# Reading Substitutions at a Protein Interface: A Binder Against a DUF4303 Domain-Containing Protein

The target is a DUF4303 domain-containing protein from *Photorhabdus*.

Target sequence: MIKYNQKMFSFLDGYVKEEVVIPKVLAELLNLGFTVSSNGCVFFSSLGPVASVLRENQINSHANFFDKTEEECFYNEIRLSDYLENNIIDVAIKFASLIIAKLEQDLPSFKFELILVLDDFEEEIDSVIKLHMMRENEVSYIDIDSLEEFIQPILVLQTK

Starting binder design: MRYKIFVWPPPKVTLSELADLLREILAELLKDSSFGPGRLRFFLVNYAGRYVIEFSPKSDDEDEDEEFAEEFQEFVEEVKERLEEALR

The two are predicted to dock like this:
């Protein structure tokens, strides 16, 4: 499933998949795959609470989350400006589709929601990706029936 | 990466109205701070009856600087205080 708001449309309309090159560092992040935690959360193996402790500079966050969905969206965050200086938006769109494909290949028995927001808070637009498992007993992190009410350009992908 | 997560009880305002208020507060605070322009990363969502507001600084290996981390935390607490005041 693919949904987006009108604010996101112009960025999707200009997107040319074949012209986008995924940086090696992002390809490697995805190649390291996913880890299922003892609490039943799914994290990128290079992200998440264990990886965050090992990196030493991730201690500022609070450990009290409302549910597993919130915990996943907190740790499973990729800000493209950490990896690129140029073509951030197009790389984010292509990388989002690659994440979905990897999840469908490696974790086909789980359903996932990927959220891509264009952070236009500052002058330069950044791209942020968040990822969580969809669970029957938890709500989706984004209300996909109200995307036009979202304040920024947003794209939502779900695995089949 | 470093995050601050704000979670409040749901206000009587829409997400768009909250975002407008937040931009006004940040426009004032960023004039005299070391965190802007171009230094803040932002995420805002209404989740499970709460507004979740995330700020993180745009920083590299300099995240180890305790003075910077303290200044960022104080900035975020000031934002929270002004939001709470405005939403009363």
């Amino acid at each position: 499933m693919i949904k987006y708001n009108q604010k996101m449309f112009s960025f999707l309309d200009g997107y040319v998949k074949e012209e986008v090159v995924i940086p090696k560092v992002l390809a490697e992040l995805l190649n390291l795959g996913f880890t299922v935690s003892s609490n039943g959360c799914v994290f990128f193996s290079s992200l998440g609470p264990v990886a965050s402790v090992l990196r030493e500079n991730q201690i500022n966050s609070h450990a009290n989350f409302f549910d597993k969905t919130e915990e996943e969206c907190f740790y499973n965050e990729i800000r493209l400006s950490d990896y690129l200086e140029n073509n951030i938006i197009d790389v984010a769109i292509k990388f989002a589709s690659l994440i979905i494909a990897k999840l469908e290949q490696d974790l086909p028995s789980f359903k996932f929601e990927l959220i891509l927001v264009l952070d236009d808070f500052e002058e330069e637009i950044d791209s942020v990706i968040k990822l969580h498992m969809m669970r029957e007993n938890e709500v989706s992190y984004i209300d996909i029936d109200s995307l036009e009410e979202f304040i920024q350009p947003i794209l939502v992908l779900q695995t089949k | 990466m470093r995050y601050k997560i704000f979670v409040w009880p749901p206000p009587k305002v829409t997400l768009s109205e909250l975002a407008d208020l937040l931009r006004e507060i940040l426009a004032e605070l960023l004039k005299d701070s070391s965190f802007g322009p171009g230094r803040l990363r932002f995420f805002l969502v209404n989740y499970a009856g709460r507004y979740v507001i995330e700020f993180s600084p745009k920083s590299d290996d300099e995240d180890e600087d305790e003075e910077f981390a303290e200044e960022f935390q104080e900035f975020v607490e000031e934002v929270k205080e002004r939001l709470e005041e405005a939403l009363r």

Every structure and every outcome below comes from computation; nothing here has been measured at the bench, so each effect is a prediction.

## Arginine 2 to histidine

The first variant changes one residue in the loop that opens the binder chain: arginine 2 to histidine. It is predicted to bind worse than the baseline, which at this point is the starting design.

In the baseline, the binder's Arg2 sits at the edge of the interface, only loosely near the target's Asn57, Gln58 and Asn60. In the variant, His2 is just as loosely placed, now near the target's Glu56. Histidine is shorter than arginine and usually carries less positive charge, which may matter beside an acidic residue. Contacts this slight do not really account for the result, though. The baseline is unchanged.

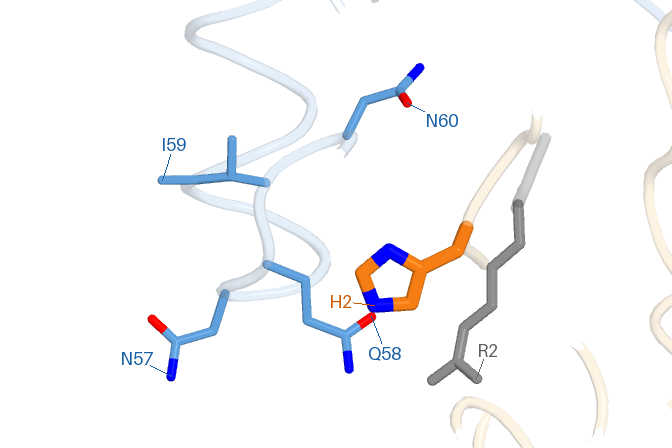
Close-up of arginine 2 to histidine, with the old side chain in gray, the new one in orange and the target's Asn57, Gln58, Ile59 and Asn60 in blue. In every panel, a dashed line is a polar contact in that particular model; the text goes by what most predictions agree on, which may be fewer bonds.

## Phenylalanine 42 to arginine

This variant carries phenylalanine 42 to arginine, in the binder's second strand. The calculation strongly disfavors it, and the starting design remains the baseline.

Phe42 does two jobs in the baseline. Its backbone hydrogen-bonds to the target's Arg79 and Asp119, both in strands, and its ring packs against the target's Phe121, in a loop. With Arg42 the model no longer settles on a reliable placement of the binder, so there are no new contacts to read. A likely reason is the loss of an aromatic ring facing Phe121, since arginine's charged side chain is a poor replacement for it.

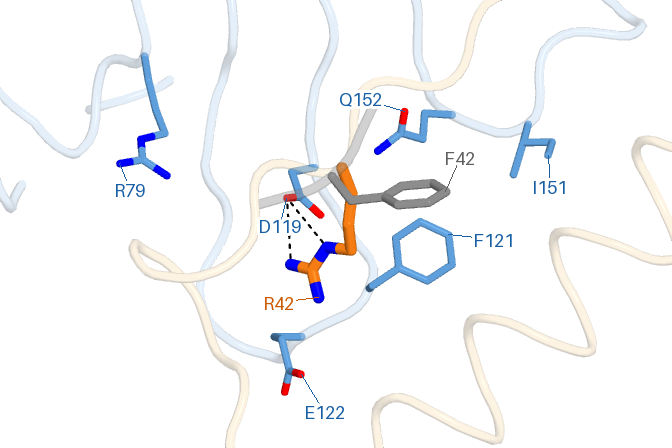
Close-up of phenylalanine 42 to arginine, with the target's Arg79, Asp119, Phe121, Glu122, Ile151 and Gln152.

## Leucine 40 to glutamate

Here the substitution is leucine 40 to glutamate, in the loop just before the second strand. The variant ranks far lower than the baseline, which stays in place.

The binder's Leu40 packs on the target's Phe121, and its backbone hydrogen-bonds to the target's Glu122. Once residue 40 is glutamate, the prediction offers no dependable docked arrangement. The change puts a negative charge where a greasy side chain met an aromatic one, and does so next to an acidic target residue. That mismatch in polarity and charge probably contributes to the poor result.

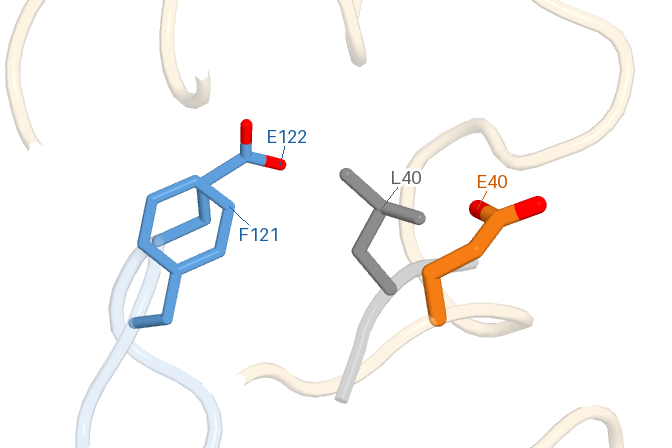
Close-up of leucine 40 to glutamate, with the target's Phe121 and Glu122.

## Glutamate 54 to threonine

The next variant has glutamate 54 to threonine, in the binder's third strand. It is favored by the calculation over the starting design and becomes the new baseline.

Glu54 has mixed surroundings. It forms a salt bridge with the target's Lys130, but it also lies close to the target's Glu77, another negative charge. Thr54 makes no lasting contact with the target, so both the attraction and the repulsion disappear. Elsewhere, Leu26 loses its packing on the target's Phe121, Phe42 loses its backbone hydrogen bond to Asp119, and Phe43 loses its packing on Tyr141.

The variant therefore ranks higher while showing fewer contacts. Relief from the clash of like charges with Glu77 is a plausible explanation, but a contact list alone would not have foretold this outcome.

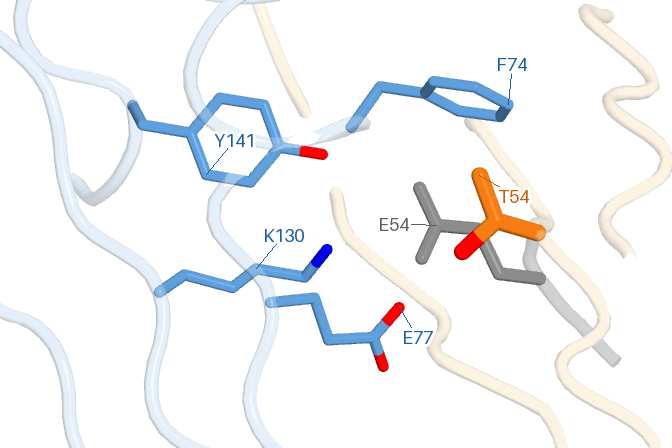
Close-up of glutamate 54 to threonine, with the target's Phe74, Glu77, Lys130 and Tyr141.

## Arginine 50 to tyrosine

Made on the baseline with Thr54, this variant carries arginine 50 to tyrosine, also in the third strand. Its predicted binding is about level with the baseline, so the substitution is not carried forward.

In the baseline, the binder's Arg50 packs on the target's Phe66, in a loop. Tyr50 keeps that packing and adds a hydrogen bond to the target's Glu70, in a helix. The two side chains differ in charge, yet both are large enough to cover Phe66 and polar enough to suit an acidic neighbor. That shared character may be why the exchange costs nothing and gains nothing.

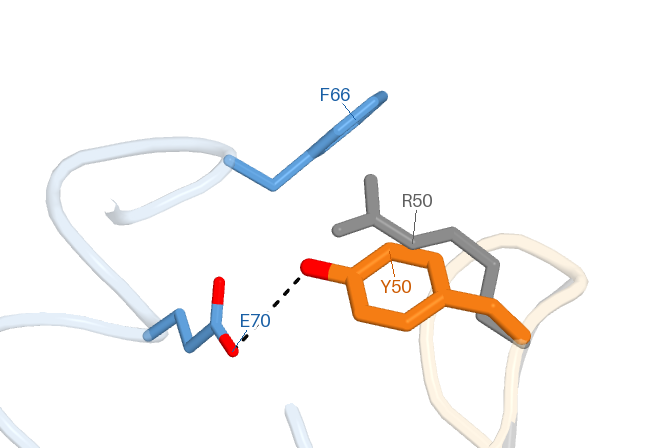
Close-up of arginine 50 to tyrosine, with the target's Phe66 and Glu70.

## Methionine 1 to leucine

This variant changes the first residue of the binder, methionine 1 to leucine. The calculation finds no real difference between it and the baseline, which is kept.

Met1 sits loosely near the target's Gln58 and Ile59. Leu1 packs more definitely on Gln58. Two other binder residues also gain contacts: Phe6 packs on the target's Glu70, and the side chain of Arg23 hydrogen-bonds to the backbone of Phe121. These gains bring no predicted benefit. Both residues at position 1 are nonpolar and similar in size, which fits a neutral result at the margin of the interface.

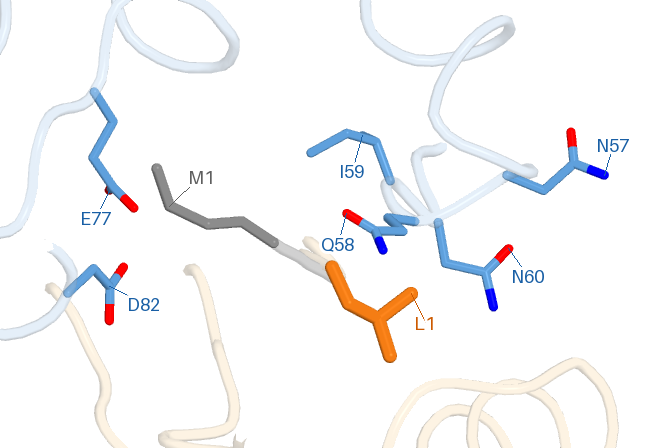
Close-up of methionine 1 to leucine, with the target's Asn57, Gln58, Ile59, Asn60, Glu77 and Asp82.

## Tyrosine 3 to lysine

The substitution is tyrosine 3 to lysine, in the binder's first strand. This variant is predicted to bind far worse, and the baseline does not change.

In the baseline, Tyr3 packs on the target's Ile59. With Lys3 the model cannot place the binder with any assurance, so no replacement contact can be described. Lysine brings a charge and no aromatic ring, and a nonpolar partner such as Ile59 offers that charge nothing to pair with. The loss of aromatic packing is therefore a reasonable, though unproven, explanation.

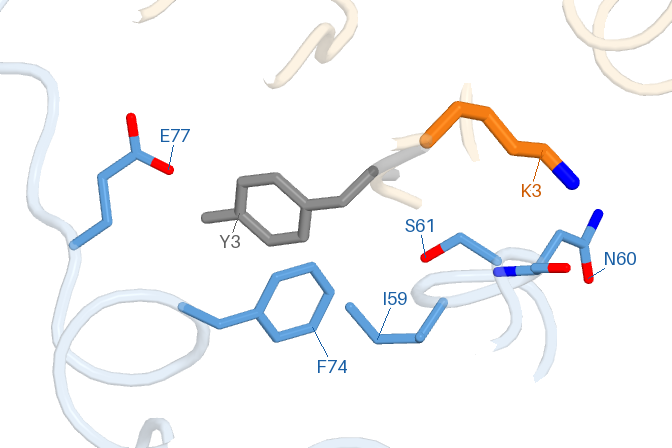
Close-up of tyrosine 3 to lysine, the variant laid onto the baseline's pose, with the target's Ile59, Asn60, Ser61, Phe74 and Glu77.

## Phenylalanine 42 to tyrosine

Position 42 in the second strand returns, this time as phenylalanine 42 to tyrosine. The variant ranks higher than the baseline and replaces it, so the design carried forward now has both Thr54 and Tyr42.

The contacts of residue 42 itself hardly change. Before and after, its backbone hydrogen-bonds to the target's Arg79 and its ring packs on Phe121. What is new lies elsewhere: the side chain of the binder's Arg2 now hydrogen-bonds to the backbone of the target's Tyr75.

Tyrosine keeps the aromatic ring that arginine lacks, which fits the opposite fates of the two substitutions here. Why tyrosine should outrank phenylalanine is less clear, because its added hydroxyl group shows no target contact of its own.

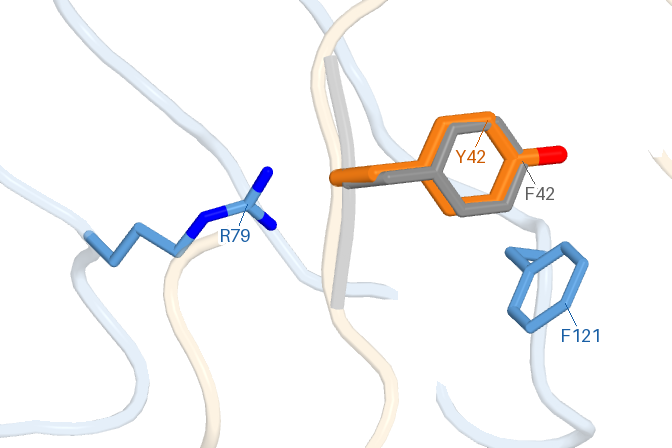
Close-up of phenylalanine 42 to tyrosine, with the target's Arg79 and Phe121.

## Alanine 48 to leucine

On the baseline with Thr54 and Tyr42, this variant carries alanine 48 to leucine, in the loop after the second strand. It is heavily disfavored by the calculation and is set aside.

The small Ala48 packs on the target's Phe66. Leucine is also nonpolar, so the character of the contact is nominally preserved, yet the model finds no trustworthy pose for the variant. The main difference is size. A plausible reading is that the space beside Phe66 suits a methyl group and has little room for a bulkier side chain.

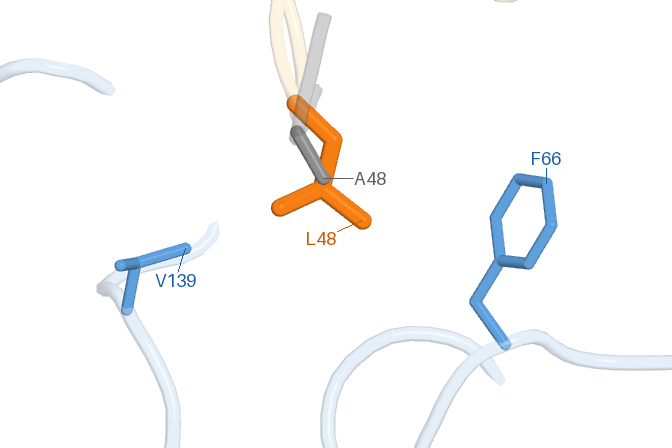
Close-up of alanine 48 to leucine, with the target's Phe66 and Val139.

## Glycine 38 to alanine

This variant has glycine 38 to alanine, in the loop that leads toward the second strand. It ranks about equal to the baseline, which stays as it is.

Gly38 lies only loosely near the target's Glu122, and Ala38 makes no lasting target contact at all. Little was there to lose, and the substitution adds only a single methyl group. Such a small change in size, at a place with so slight a contact, is consistent with a neutral outcome.

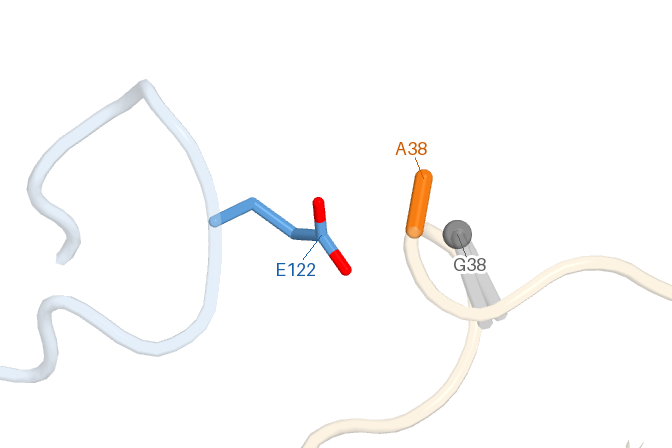
Close-up of glycine 38 to alanine, with the target's Glu122.

## Arginine 50 to threonine

Position 50 in the third strand is changed again, now arginine 50 to threonine. The variant is predicted to bind far worse than the baseline, which is retained.

In the current baseline, Arg50 packs on the target's Phe66 and forms a salt bridge with Glu70. Thr50 has neither contact and instead hydrogen-bonds to the target's Lys130. The whole binder also shifts on the target. Arg2 loses its hydrogen bond to the backbone of Tyr75 and its packing on Glu77, and Leu15 loses its packing on Ile151.

Threonine is much smaller than arginine or tyrosine, so it probably cannot cover Phe66 and reach Glu70 as they do.

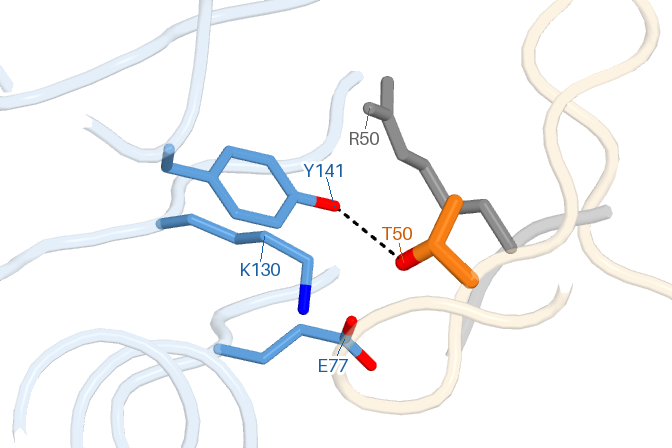
Close-up of arginine 50 to threonine, the old binder laid onto the new pose, with the target's Glu77, Lys130 and Tyr141.

## Phenylalanine 6 to lysine

This variant carries phenylalanine 6 to lysine, in the first strand. It ranks far below the baseline, and the design carried forward is unaffected.

Phe6 has no steady contact with the target in the baseline, and with Lys6 the predicted complex is too uncertain to interpret. The interface contacts therefore do not explain the drop. Trading a large nonpolar ring for a charged chain may disturb the binder itself, but the contacts cannot confirm this.

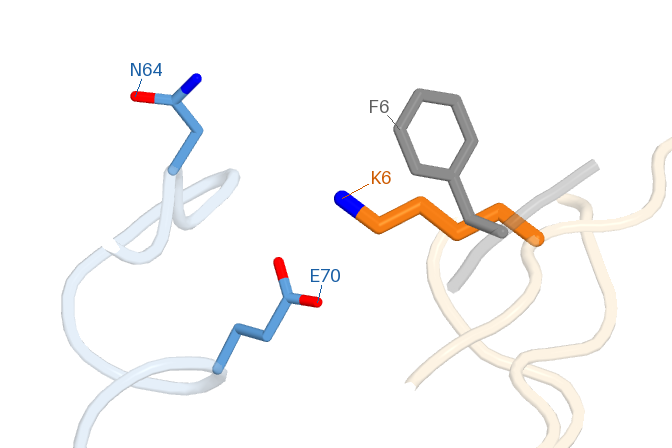
Close-up of phenylalanine 6 to lysine, with the target's Asn64 and Glu70.

## Tryptophan 8 to arginine

Here the substitution is tryptophan 8 to arginine, in the loop after the first strand. The calculation disfavors it by a large margin, and the baseline stands.

Like Phe6, Trp8 makes no lasting contact with the target, and again the variant yields no pose that can be relied on. The contacts leave the result unexplained. The loss of a big aromatic side chain could matter to the binder's own structure, which is a possibility and no more.

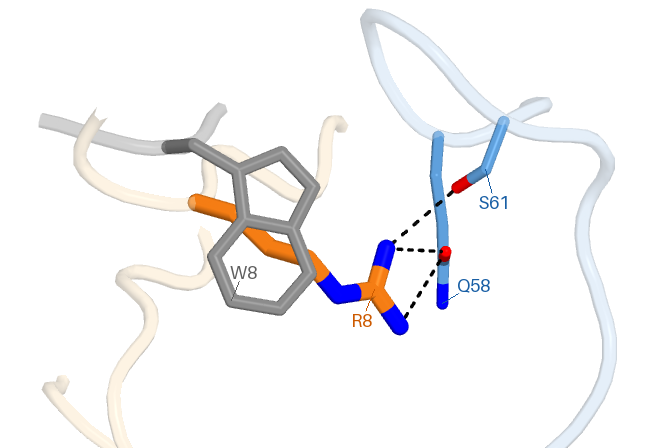
Close-up of tryptophan 8 to arginine, with the target's Gln58 and Ser61.

## Serine 56 to glutamine

The variant has serine 56 to glutamine, in the loop after the third strand. Its predicted binding is far worse, so the baseline is kept.

Ser56 hydrogen-bonds to the target's Glu77. Glutamine can form hydrogen bonds too, but the model does not arrive at a convincing position for the variant, and no such bond can be claimed. Since both side chains are polar and uncharged, glutamine's greater size is the likelier source of trouble.

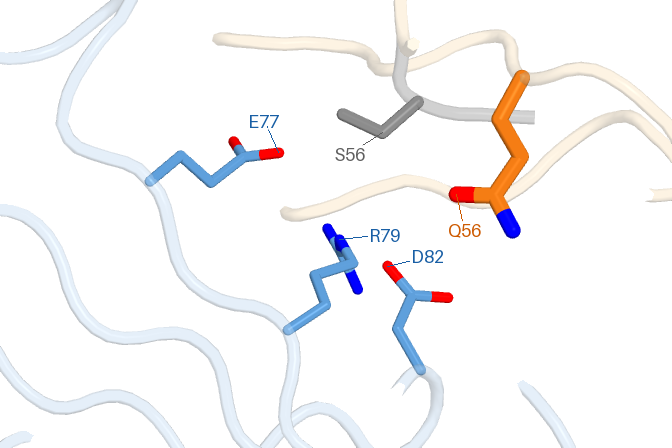
Close-up of serine 56 to glutamine, the variant laid onto the baseline's pose, with the target's Glu77, Arg79 and Asp82.

## Lysine 4 to phenylalanine

This substitution is lysine 4 to phenylalanine, in the first strand. The variant ranks lower than the baseline, which remains the reference.

Lys4 is well connected. Its side chain hydrogen-bonds to the backbone of the target's Asn64, packs on Phe65 and Phe74, and forms a salt bridge with Glu70. Phe4 keeps no steady target contact, and the binder's Arg2 loses its hydrogen bonds to the backbones of Tyr75 and Glu77. Phenylalanine has no charge to offer Glu70, which probably accounts for part of the loss, even with two aromatic target residues nearby.

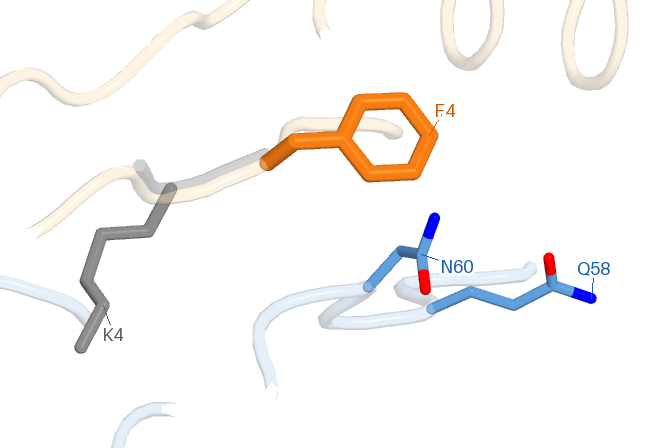
Close-up of lysine 4 to phenylalanine, the old binder laid onto the new pose, with the target's Gln58 and Asn60.

## Glutamine 73 to phenylalanine

This variant carries glutamine 73 to phenylalanine, in the binder's second helix. It is predicted to bind far worse than the baseline and is not carried forward.

Gln73 lies at the fringe of the interface, with only slight contact to the target's Ser61 and His62. With Phe73 the model gives no clear answer about how the binder docks. A bulky nonpolar ring suits these polar neighbors less well than glutamine does, but so slight a contact hardly explains so large an effect.

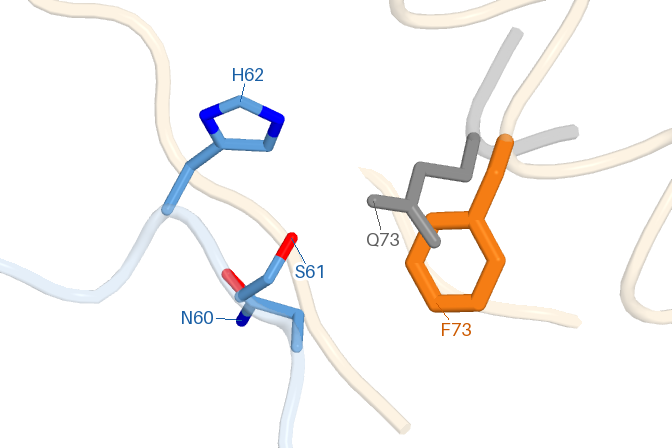
Close-up of glutamine 73 to phenylalanine, the variant laid onto the baseline's pose, with the target's Asn60, Ser61 and His62.

## Glycine 38 to leucine

Position 38 is tested with a larger residue, glycine 38 to leucine. The variant ranks far lower, and the baseline is again unchanged.

Leu38 makes no steady target contact, and the binder shifts on the target. Some contacts appear: Arg23 packs on the target's Ile151 and Tyr47 on Phe66. Others vanish: Arg2 loses its hydrogen bond to the backbone of Glu77, while Lys4 loses both its hydrogen bond to the backbone of Asn64 and its salt bridge with Glu70. Alanine is tolerated here and leucine is not, so size is the probable issue.

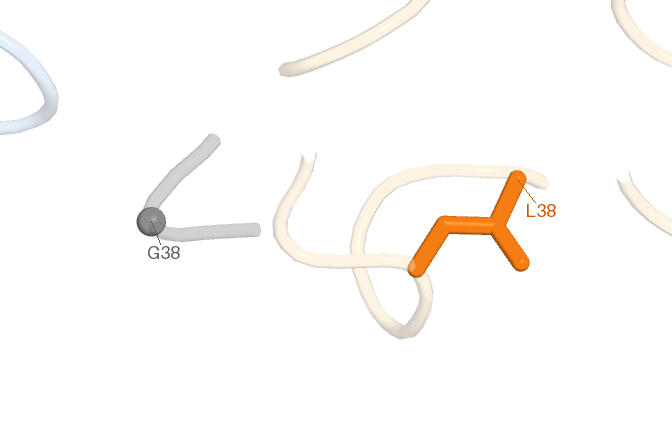
Close-up of glycine 38 to leucine, the old binder laid onto the new pose, with no target residue close enough to be drawn.

## The best design

The overall best is the last baseline, which differs from the start by glutamate 54 to threonine and phenylalanine 42 to tyrosine. It is predicted to bind far better than the starting design, and the model places it on the target with confidence.

Final binder design: MRYKIFVWPPPKVTLSELADLLREILAELLKDSSFGPGRLRYFLVNYAGRYVITFSPKSDDEDEDEEFAEEFQEFVEEVKERLEEALR

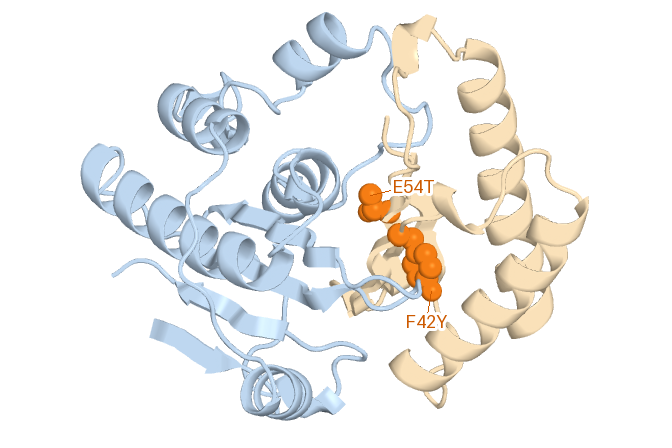
The whole final complex, with the target in pale blue, the binder in pale orange and the side chains that differ from the start as orange spheres.

## What this target wants from a binder

The predictions favor a binder whose second strand lies along the target with an aromatic residue at position 42. That ring meets the target's Phe121. Tyrosine ranks above phenylalanine there, and arginine falls far below both. Nearby, position 40 favors leucine over glutamate. In the final model Phe43, Val45 and Tyr47 pack on the target as well, and Arg41 forms a salt bridge with Asp82, although no substitution tests these four.

The target's acidic residues call for matching chemistry. Position 4 favors lysine, which pairs with Glu70, over phenylalanine. Position 50 favors a large side chain that can cover Phe66 and also interact with Glu70: arginine and tyrosine rank alike, while threonine does badly. Position 2 favors arginine over histidine, though the reason is less certain. At position 54, near Glu77, uncharged threonine is preferred to glutamate, even at the price of a salt bridge with Lys130.

Some places appear to need small residues. Position 48 favors alanine over leucine, position 56 serine over glutamine, and position 38 accepts glycine or alanine but not leucine. Position 3 favors tyrosine over lysine.

What to avoid, then, is negative charge near Glu77 or Glu122, bulk in the tight loops, and charge in place of aromatic packing. Phe6 and Trp8 are also best left alone: they touch the target little, yet the predictions penalize replacing them with charged residues, and the contacts do not say why. The same caution applies to Gln73, where phenylalanine fares badly. The broader lesson is that more contacts do not guarantee a higher rank, as threonine 54 gains with fewer and leucine 1 gains nothing with more.